Student: The target is small ribosomal subunit protein uS19 from Leptospira biflexa serovar Patoc: MARSLKKGPFIDDHLMKKITKLNSEGKKTPFKSWSRRSTIYPDMIGHTVMIHNGKAFVPVYVNENMIGHKLGEFAPTRTFKGHGGDKKVAKK

The starting binder is an antibody Fv: VH: EVQLVQSGAEVKKPGSSVKVSCKASGGTDDDYLDSWVRQAPGQGLEWMGVINAEFGVTNYAQKFQGRVTITADESTSTAYMELSSLRSEDTAVYYCARELLTEDRLAYWGQGTLVTVSS VL: NFMLTQPHSVSESPGKTVTISCTRSSGKIGFFDVQWYQQRPGSAPTTVIYENKKRPSGVPDRFSGSIDSSSNSASLTISGLKTEDEADYYCQSYDGSTFDSVFGGGTKLTVL

The two are predicted to dock like this:
């Protein structure tokens, strides 16, 4: 039985709690997160999440085109040493 | 309610290192961050850096980059701050402070650890 | 990098109202939340205002926080001043690029 395909998008509880709090208060204050593996939910649109990439926080402003992607996709690590033209094809 | 208890005062010589501990008790279910803040005599508060103990990931103020190391041991609920290459201007009270991931504030503070750097 | 500028000292009589300002040098005040900490002599700081205007449990409602976009400043207002309010007060906010915490220089409140 292929149960993994029925799983809803993953999101860390602390991230959803923070987004829910900010939305209930009508606030778009940037906030810190280490949750690189969380899926971007519609509730997050218009928020800025400062995602840690192992060295620094990277501001990720969430727009509608990002829904369904993982937050970490927008805060790449700086330890990868690829060629400038070849960075896009590096294995992930 | 969380309580943060720090290690005792230290007297250090220039060029040496100090490692201050911060033990948490009275836990909360919320995820947290531990920051370190210092205060030189008669001066203001100065943020040094932060650790997310769950991932062991740190971020340091530029002024201290290269001299400060913040670590945590989740099994003992203890965070540590080590400052190397000490100078007399590093004489200060060093505080640990905890913030919850859902709130923007340093909600819990340790009692402070006086580090005196003198020859 | 930015600065939070506070007056060095303020003083006022018991029962009166004092306002302590905190001006941000670059970036929009209040967009990055502003916190206020009280520090009595010999003690660790404690929070009196967080997230611009919220009070922790146990902080009297005579403490309030506000944001003024036109002057790019935050204010801590203490009404009905009491002698136990005599302390140093620090504002704190975040750098927009590094998200480091940054404290203001501090304000000594004297209650005469």
């Amino acid at each position: 039985m292929a149960r993994s395909l029925k799983k809803g998008p993953f999101i860390d509880d602390h991230l959803m709690k923070k987004i829910t709090k900010l939305n209930s208060e009508g606030k778009k204050t940037p906030f810190k997160s280490w949750s690189r593996r969380s899926t971007i939910y519609p509730d997050m649109i218009g928020h800025t999440v400062m995602i840690h990439n192992g060295k620094a926080f990277v501001p990720v402003y969430v727009n509608e085109n990002m829904i369904g992607h993982k937050l970490g996709e927008f805060a790449p690590t700086r330890t990868f040493k690829g060629h400038g033209g070849d960075k896009k094809v590096a294995k992930k | 309610e969380v309580q943060l208890v720090q290690s005792g005062a230290e007297v250090k010589k220039p060029g040496s290192s100090v490692k201050v501990s911060c033990k948490a008790s009275g836990g909360t279910d919320d995820d947290y961050l531990d920051s370190w803040v210092r205060q030189a005599p008669g001066q203001g508060l100065e943020w040094m850096g932060v650790i997310n103990a769950e991932f062991g990931v740190t971020n340091y103020a530029q002024k201290f980059q290269g001299r400060v190391t913040i670590t945590a041991d989740e099994s003992t609920s203890t965070a540590y701050m080590e400052l190397s290459s000490l100078r007399s201007e590093d004489t200060a009270v060093y505080y640990c402070a905890r913030e919850l991931l859902t709130e923007d504030r340093l909600a819990y503070w340790g009692q402070g650890t006086l580090v005196t750097v003198s020859s | 990098n930015f600065m939070l500028t506070q007056p060095h000292s303020v003083s006022e009589s018991p029962g009166k109202t004092v306002t302590i300002s905190c001006t941000r040098s670059s970036g929009k005040i209040g967009f990055f939340d502003v916190q206020w900490y009280q520090q009595r002599p010999g003690s660790a700081p404690t929070t009196v205002i967080y997230e611009n205007k919220k009070r922790p449990s146990g902080v009297p409602d005579r403490f309030s926080g506000s944001i003024d976009s036109s002057s790019n400043s935050a204010s801590l207002t203490i009404s009905g001043l009491k002698t136990e309010d005599e302390a140093d007060y620090y504002c704190q906010s975040y750098d927009g690029s590094t998200f480091d915490s940054v404290f203001g220089g501090g304000t000594k409140l004297t209650v005469l």

What does the site look like?

Tutor: Every structure and outcome here comes from computation, with nothing measured at the bench. H: and L: mark the binder's heavy and light chains, each numbered sequentially, and target residues have no prefix.

The heavy chain gathers around the target's loop residue Trp34 and helical His14. L:Phe99 lies against Pro30, Phe31, Lys32, Met50 and Phe57, mostly strand residues. Salt bridges join H:Glu99 to Lys32, H:Asp104 to Lys18, L:Asp33 to Lys27, L:Glu51 to Lys21 and L:Lys54 to Glu25.

Student: The first trial is L:p.Phe99Pro, in CDR-L3. What happens?

Tutor: It is predicted to weaken binding greatly, so the start remains the parent, the design on which the next mutation is made. The variant has no reliable modelled placement, so its contacts are unknown. Proline removes the ring that covers a largely hydrophobic patch and also restricts the backbone, and either could matter.

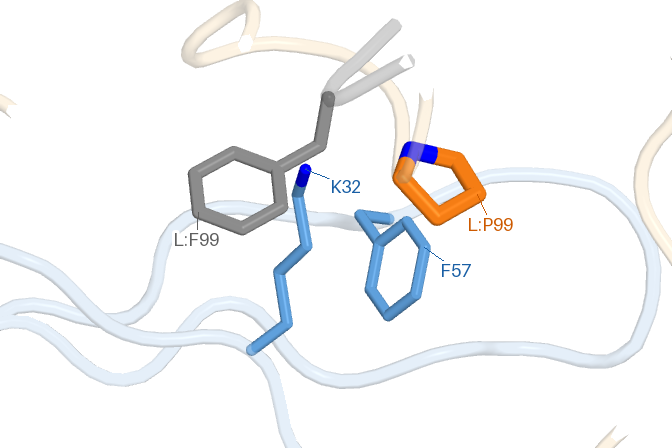
L:p.Phe99Pro near target Lys32 and Phe57, with the old binder laid onto the new pose, the old side chain gray, the new one orange and target residues blue. Throughout, dashed lines are the polar contacts of just the one model drawn; the text follows the consensus of the predictions, so the two can differ.

Student: What about H:p.Phe55Tyr, in CDR-H2?

Tutor: This mutation is predicted to boost binding and is carried forward. The ring still rests against Trp34, and the added hydroxyl forms a hydrogen bond with Asp12. Tyrosine plausibly suits a spot with both aromatic and polar neighbors, though that does not establish the bond as the cause.

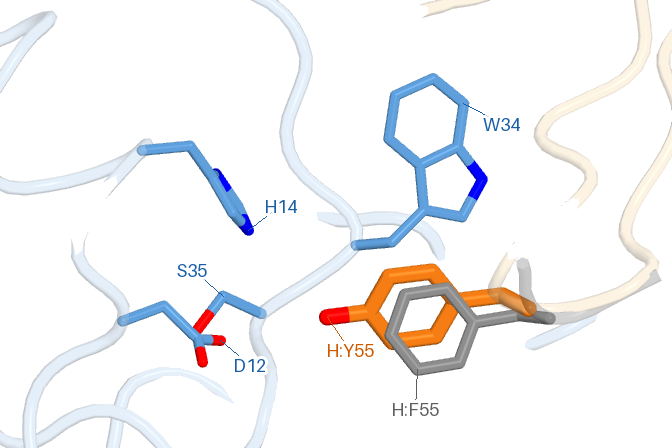
H:p.Phe55Tyr with target Asp12, His14, Trp34 and Ser35.

Student: And H:p.Asn52Ile, in the same loop?

Tutor: It ranks lower than the parent, so asparagine stays. Both side chains touch Trp34, but their surroundings shift. H:Leu33 and H:Val57 lose contact with Trp34, and H:Tyr55 moves its hydrogen bond from Asp12 to Trp34. H:Asp31 gains contact with Trp34 and a hydrogen bond to His14. The branched isoleucine may force a less favorable arrangement around the tryptophan.

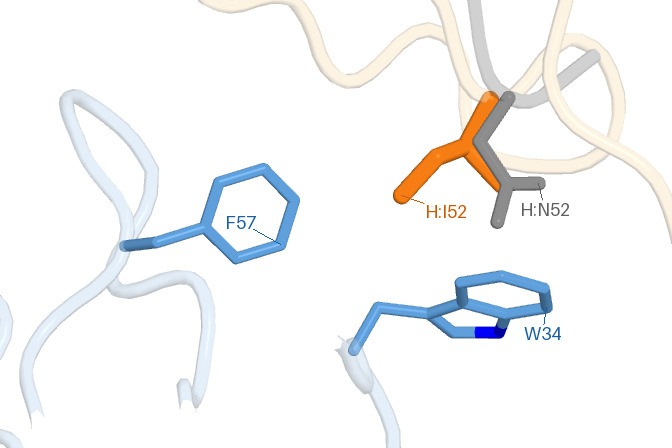
H:p.Asn52Ile beside target Trp34 and Phe57.

Student: How does L:p.Asp33Tyr fare in CDR-L1?

Tutor: It scores about level with the parent and is not kept. The salt bridge to Lys27 gives way to packing against Leu22 and Thr29 and a hydrogen bond to Glu25. Elsewhere, H:Glu54 pairs with Lys92 and H:Leu101 meets Trp34, while H:Tyr55 loses its bond to Asp12. The gains and losses may cancel.

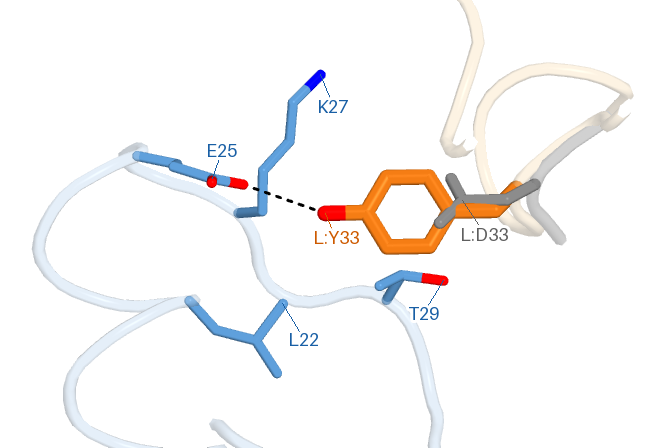
L:p.Asp33Tyr among target Leu22, Glu25, Lys27 and Thr29.

Student: What does H:p.Leu101Gln do in CDR-H3?

Tutor: Predicted binding hardly changes, and leucine remains. Glutamine keeps the contact with His14 and adds a hydrogen bond to it. H:Asp31 also bonds to His14, H:Thr102 comes against it, and H:Glu54 forms a salt bridge with Arg37. New polar contacts replace interactions with water, which may be why they bring no net gain.

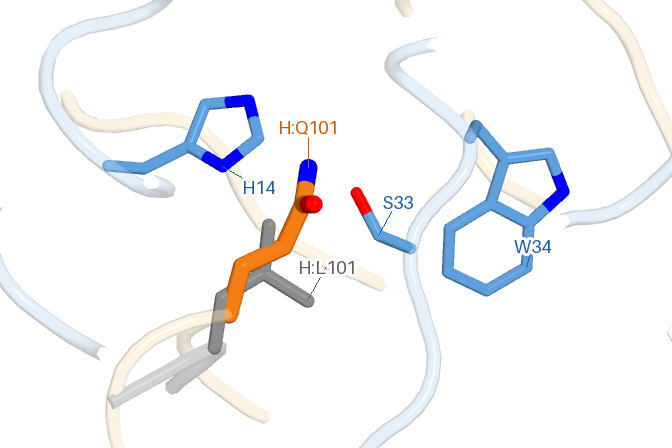
H:p.Leu101Gln with target His14, Ser33 and Trp34.

Student: Back in CDR-H2, what comes of H:p.Tyr55Met?

Tutor: The two rank about equally, so the parent keeps tyrosine. Methionine preserves the Trp34 contact but drops the hydrogen bond to Asp12. Meanwhile H:Leu33 reaches Lys32, and hydrogen bonds involving backbone link H:Val57 to Asp86 and H:Thr58 to Gly85. Either these compensate, or the Asp12 bond is worth little.

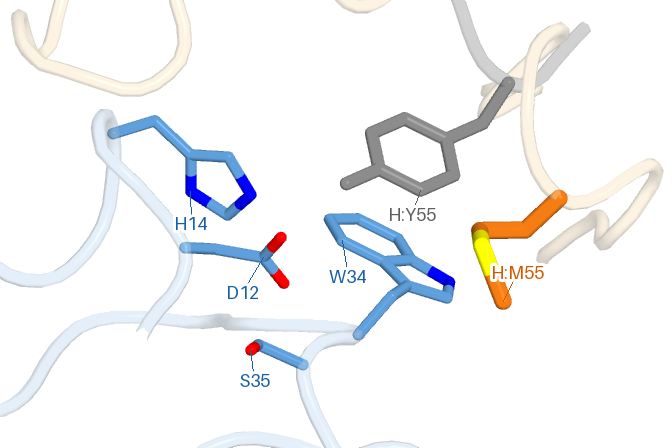
H:p.Tyr55Met near target Asp12, His14, Trp34 and Ser35.

Student: How about H:p.Leu33Glu, in CDR-H1?

Tutor: It is slightly favored by the calculation and becomes the parent. Leucine simply leans on Trp34, whereas glutamate forms a hydrogen bond with it and a salt bridge with Lys32. H:Tyr55 also gains a bond to His14 and contact with Ser35. However, H:Glu99 loses its own bridge to Lys32, and H:Asn59 loses a hydrogen bond to His52. That exchange could explain why the gain is small.

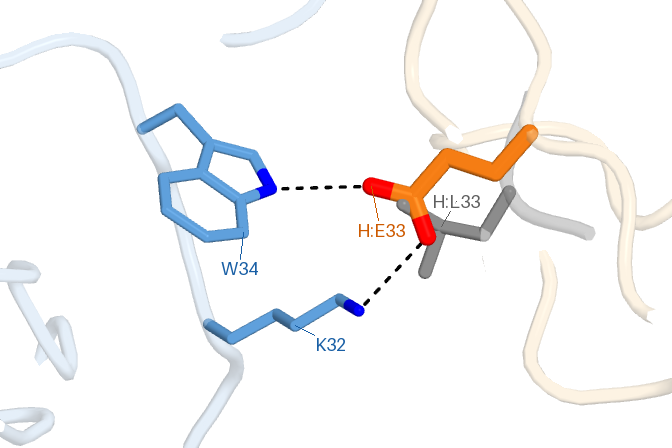
H:p.Leu33Glu beside target Lys32 and Trp34.

Student: What is the result of L:p.Phe99Ile?

Tutor: It is predicted to diminish binding, and phenylalanine stays. Isoleucine still reaches Lys32, Met50 and Phe57 but loses the target's Phe31, while H:Tyr55 picks up contact with Arg37. Together with the proline trial, this suggests that the patch prefers a broad aromatic ring to a smaller aliphatic side chain.

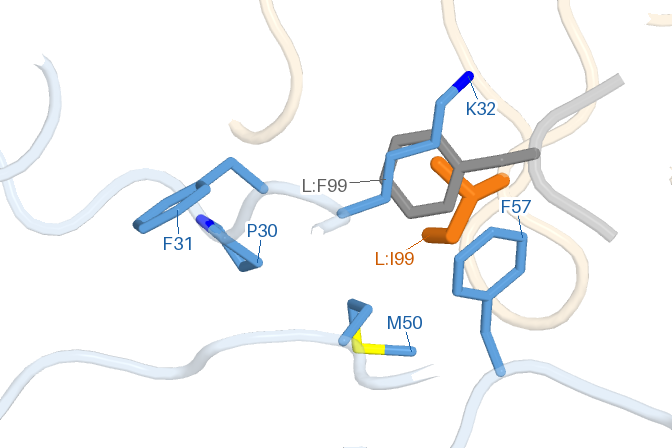
L:p.Phe99Ile with target Pro30, Phe31, Lys32, Met50 and Phe57.

Student: And L:p.Glu51Gln, in CDR-L2?

Tutor: It scores far below the parent and is dropped. Glutamate forms a salt bridge with Lys21 on the target's helix, despite lying near the like-charged Glu25. Glutamine has nearly the same shape without the charge, so the attraction to Lys21 probably outweighs that repulsion. The variant's pose is too uncertain to show which contacts survive.

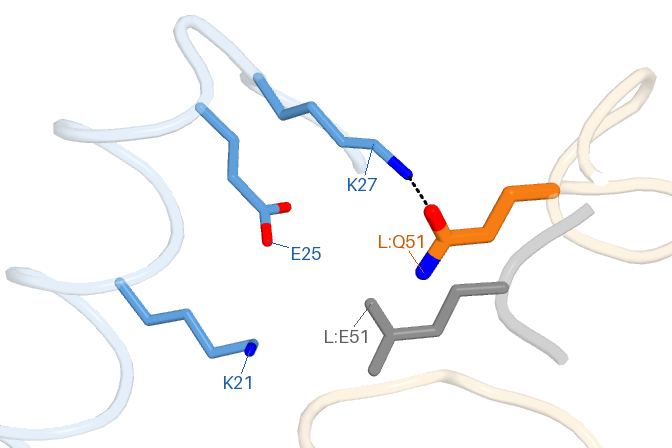
L:p.Glu51Gln near target Lys21, Glu25 and Lys27.

Student: What happens with H:p.Val57Gly, in CDR-H2?

Tutor: It is predicted to strengthen binding and joins the parent. Valine sits against Trp34, which glycine only grazes, and H:Thr102 gains contact with His14. These contacts do not readily explain the result. Glycine might relieve crowding or let the loop adopt an easier conformation.

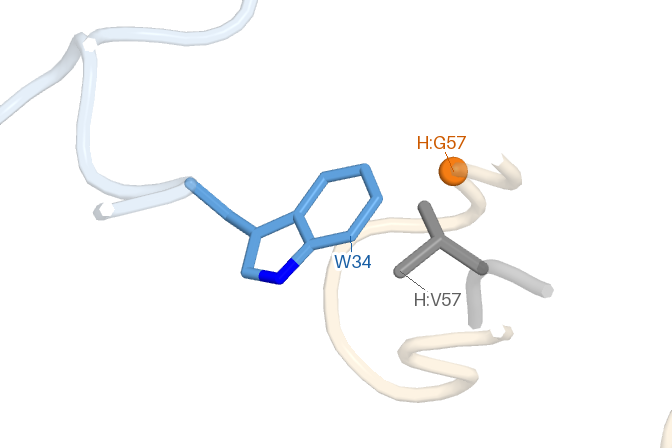
H:p.Val57Gly beside target Trp34.

Student: On that parent, how does H:p.Tyr55Thr compare?

Tutor: It comes out about even, and tyrosine is retained. Threonine gives up the hydrogen bonds to Asp12 and His14, the Ser35 contact and most of the Trp34 contact. Elsewhere, H:Asp30 pairs with Lys17 and L:Phe31 meets Thr29, while L:Phe99 leaves Met50. Since methionine and threonine each match tyrosine in their own trials, its hydrogen bonds appear dispensable, and its advantage over phenylalanine lacks a simple explanation.

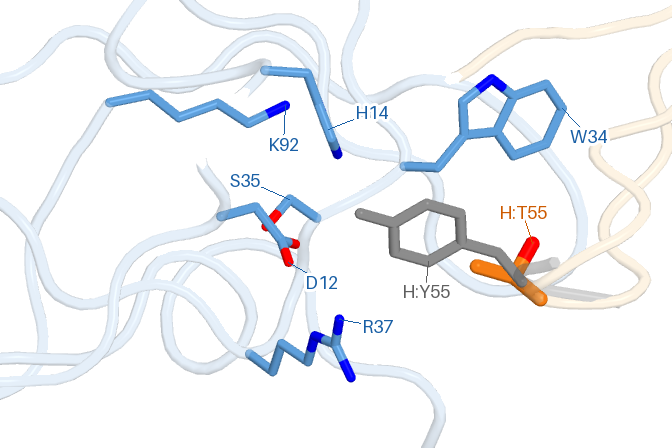
H:p.Tyr55Thr among target Asp12, His14, Trp34, Ser35, Arg37 and Lys92.

Student: What about H:p.Glu33Asp?

Tutor: It ranks higher and becomes the parent. Aspartate keeps the salt bridge to Lys32 and the hydrogen bond to Trp34, and also nestles against that tryptophan. H:Glu99 regains its bridge to Lys32, so the shorter side chain may let both acids share the lysine. In addition, L:Phe31 gains a backbone hydrogen bond with Thr29, and H:Tyr55 settles against His14 as H:Thr102 leaves it.

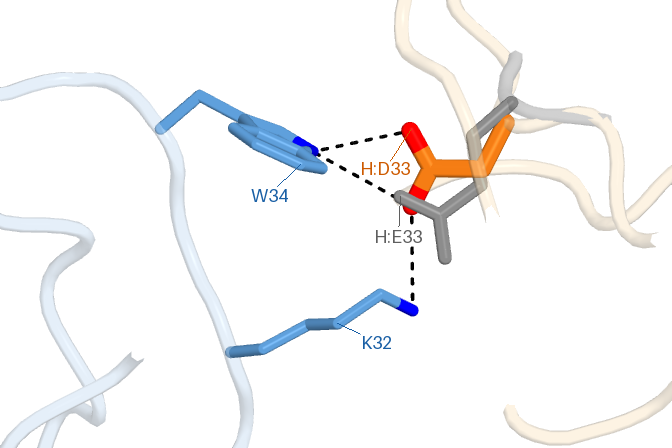
H:p.Glu33Asp with target Lys32 and Trp34, the old binder laid onto the new pose.

Student: How does L:p.Phe31Leu do in CDR-L1?

Tutor: The calculation shows no clear preference, so the parent stands. Leucine maintains the Pro30 contact without the backbone bond to Thr29. H:Glu54 and H:Tyr55 gain backbone hydrogen bonds with His83, while H:Val50 loses its packing with Trp34 and H:Tyr55 its packing with His14. An aromatic ring seems unnecessary at this position.

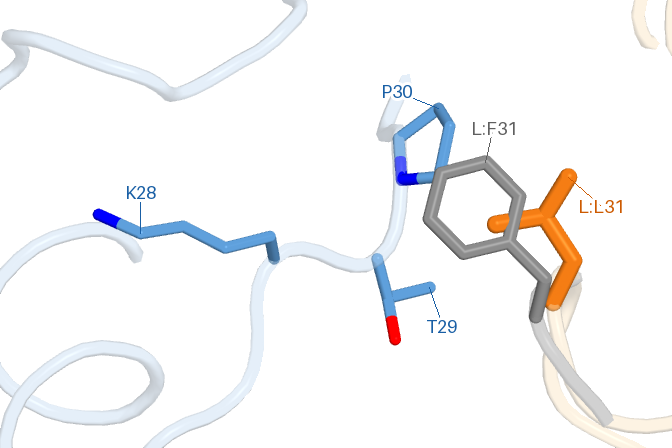
L:p.Phe31Leu near target Lys28, Thr29 and Pro30.

Student: And H:p.Asn59Phe, in CDR-H2?

Tutor: Predicted binding is essentially unchanged, and the mutation is not adopted. Phenylalanine keeps the contact with Phe57 and extends to Ala56. H:Glu54 pairs with Lys91 and H:Thr102 touches His14, but L:Phe31 loses its bond to Thr29. The extra hydrophobic surface appears to be tolerated without any net benefit.

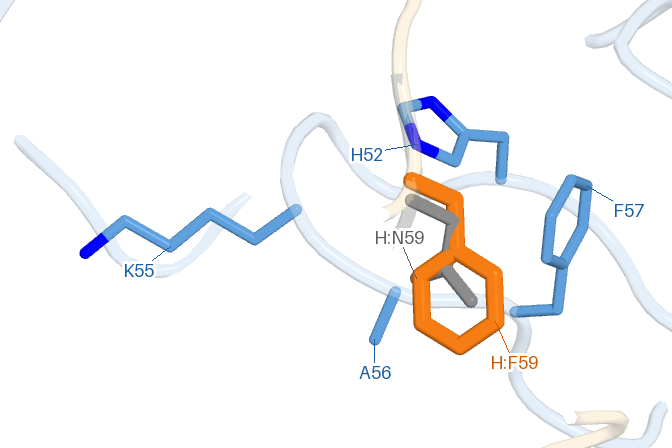
H:p.Asn59Phe with target His52, Lys55, Ala56 and Phe57.

Student: Which design ranks highest overall?

Tutor: The one carrying H:p.Leu33Asp/p.Phe55Tyr/p.Val57Gly, which scores far above the start and has a confidently predicted interface.

Its sequence is: VH: EVQLVQSGAEVKKPGSSVKVSCKASGGTDDDYDDSWVRQAPGQGLEWMGVINAEYGGTNYAQKFQGRVTITADESTSTAYMELSSLRSEDTAVYYCARELLTEDRLAYWGQGTLVTVSS VL: NFMLTQPHSVSESPGKTVTISCTRSSGKIGFFDVQWYQQRPGSAPTTVIYENKKRPSGVPDRFSGSIDSSSNSASLTISGLKTEDEADYYCQSYDGSTFDSVFGGGTKLTVL

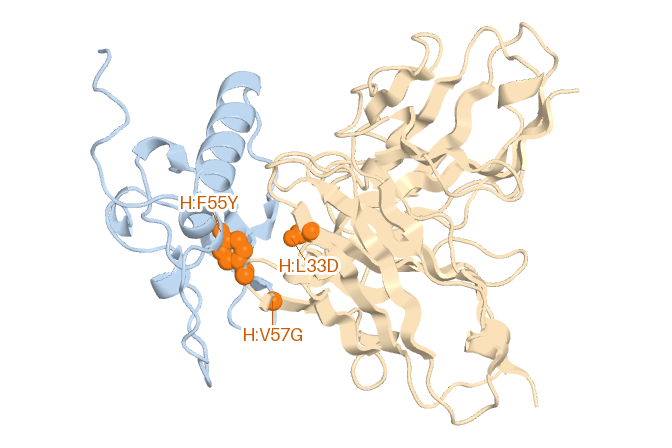
The whole final complex, with the target pale blue, the binder pale orange and the side chains that differ from the start as orange spheres.

Student: So what does this target want from a binder?

Tutor: The predictions favor acids facing its lysines and an aromatic ring on its hydrophobic patch. The clearest cases are L:Glu51 opposite Lys21 and L:Phe99 against Pro30, Phe31, Lys32 and Met50. Around Trp34, they favor the short acid H:Asp33, which shares Lys32 with H:Glu99, along with the small polar H:Asn52 and glycine over valine at H:57. Tyrosine ranks above phenylalanine at H:55, although methionine and threonine do about as well as tyrosine.

Positions L:31, L:33, H:59 and H:101 each tolerate the one alternative tried, and added contacts alone do not ensure a higher rank. The calculation disfavors neutralizing L:Glu51, replacing L:Phe99 with proline or isoleucine, and putting isoleucine at H:52.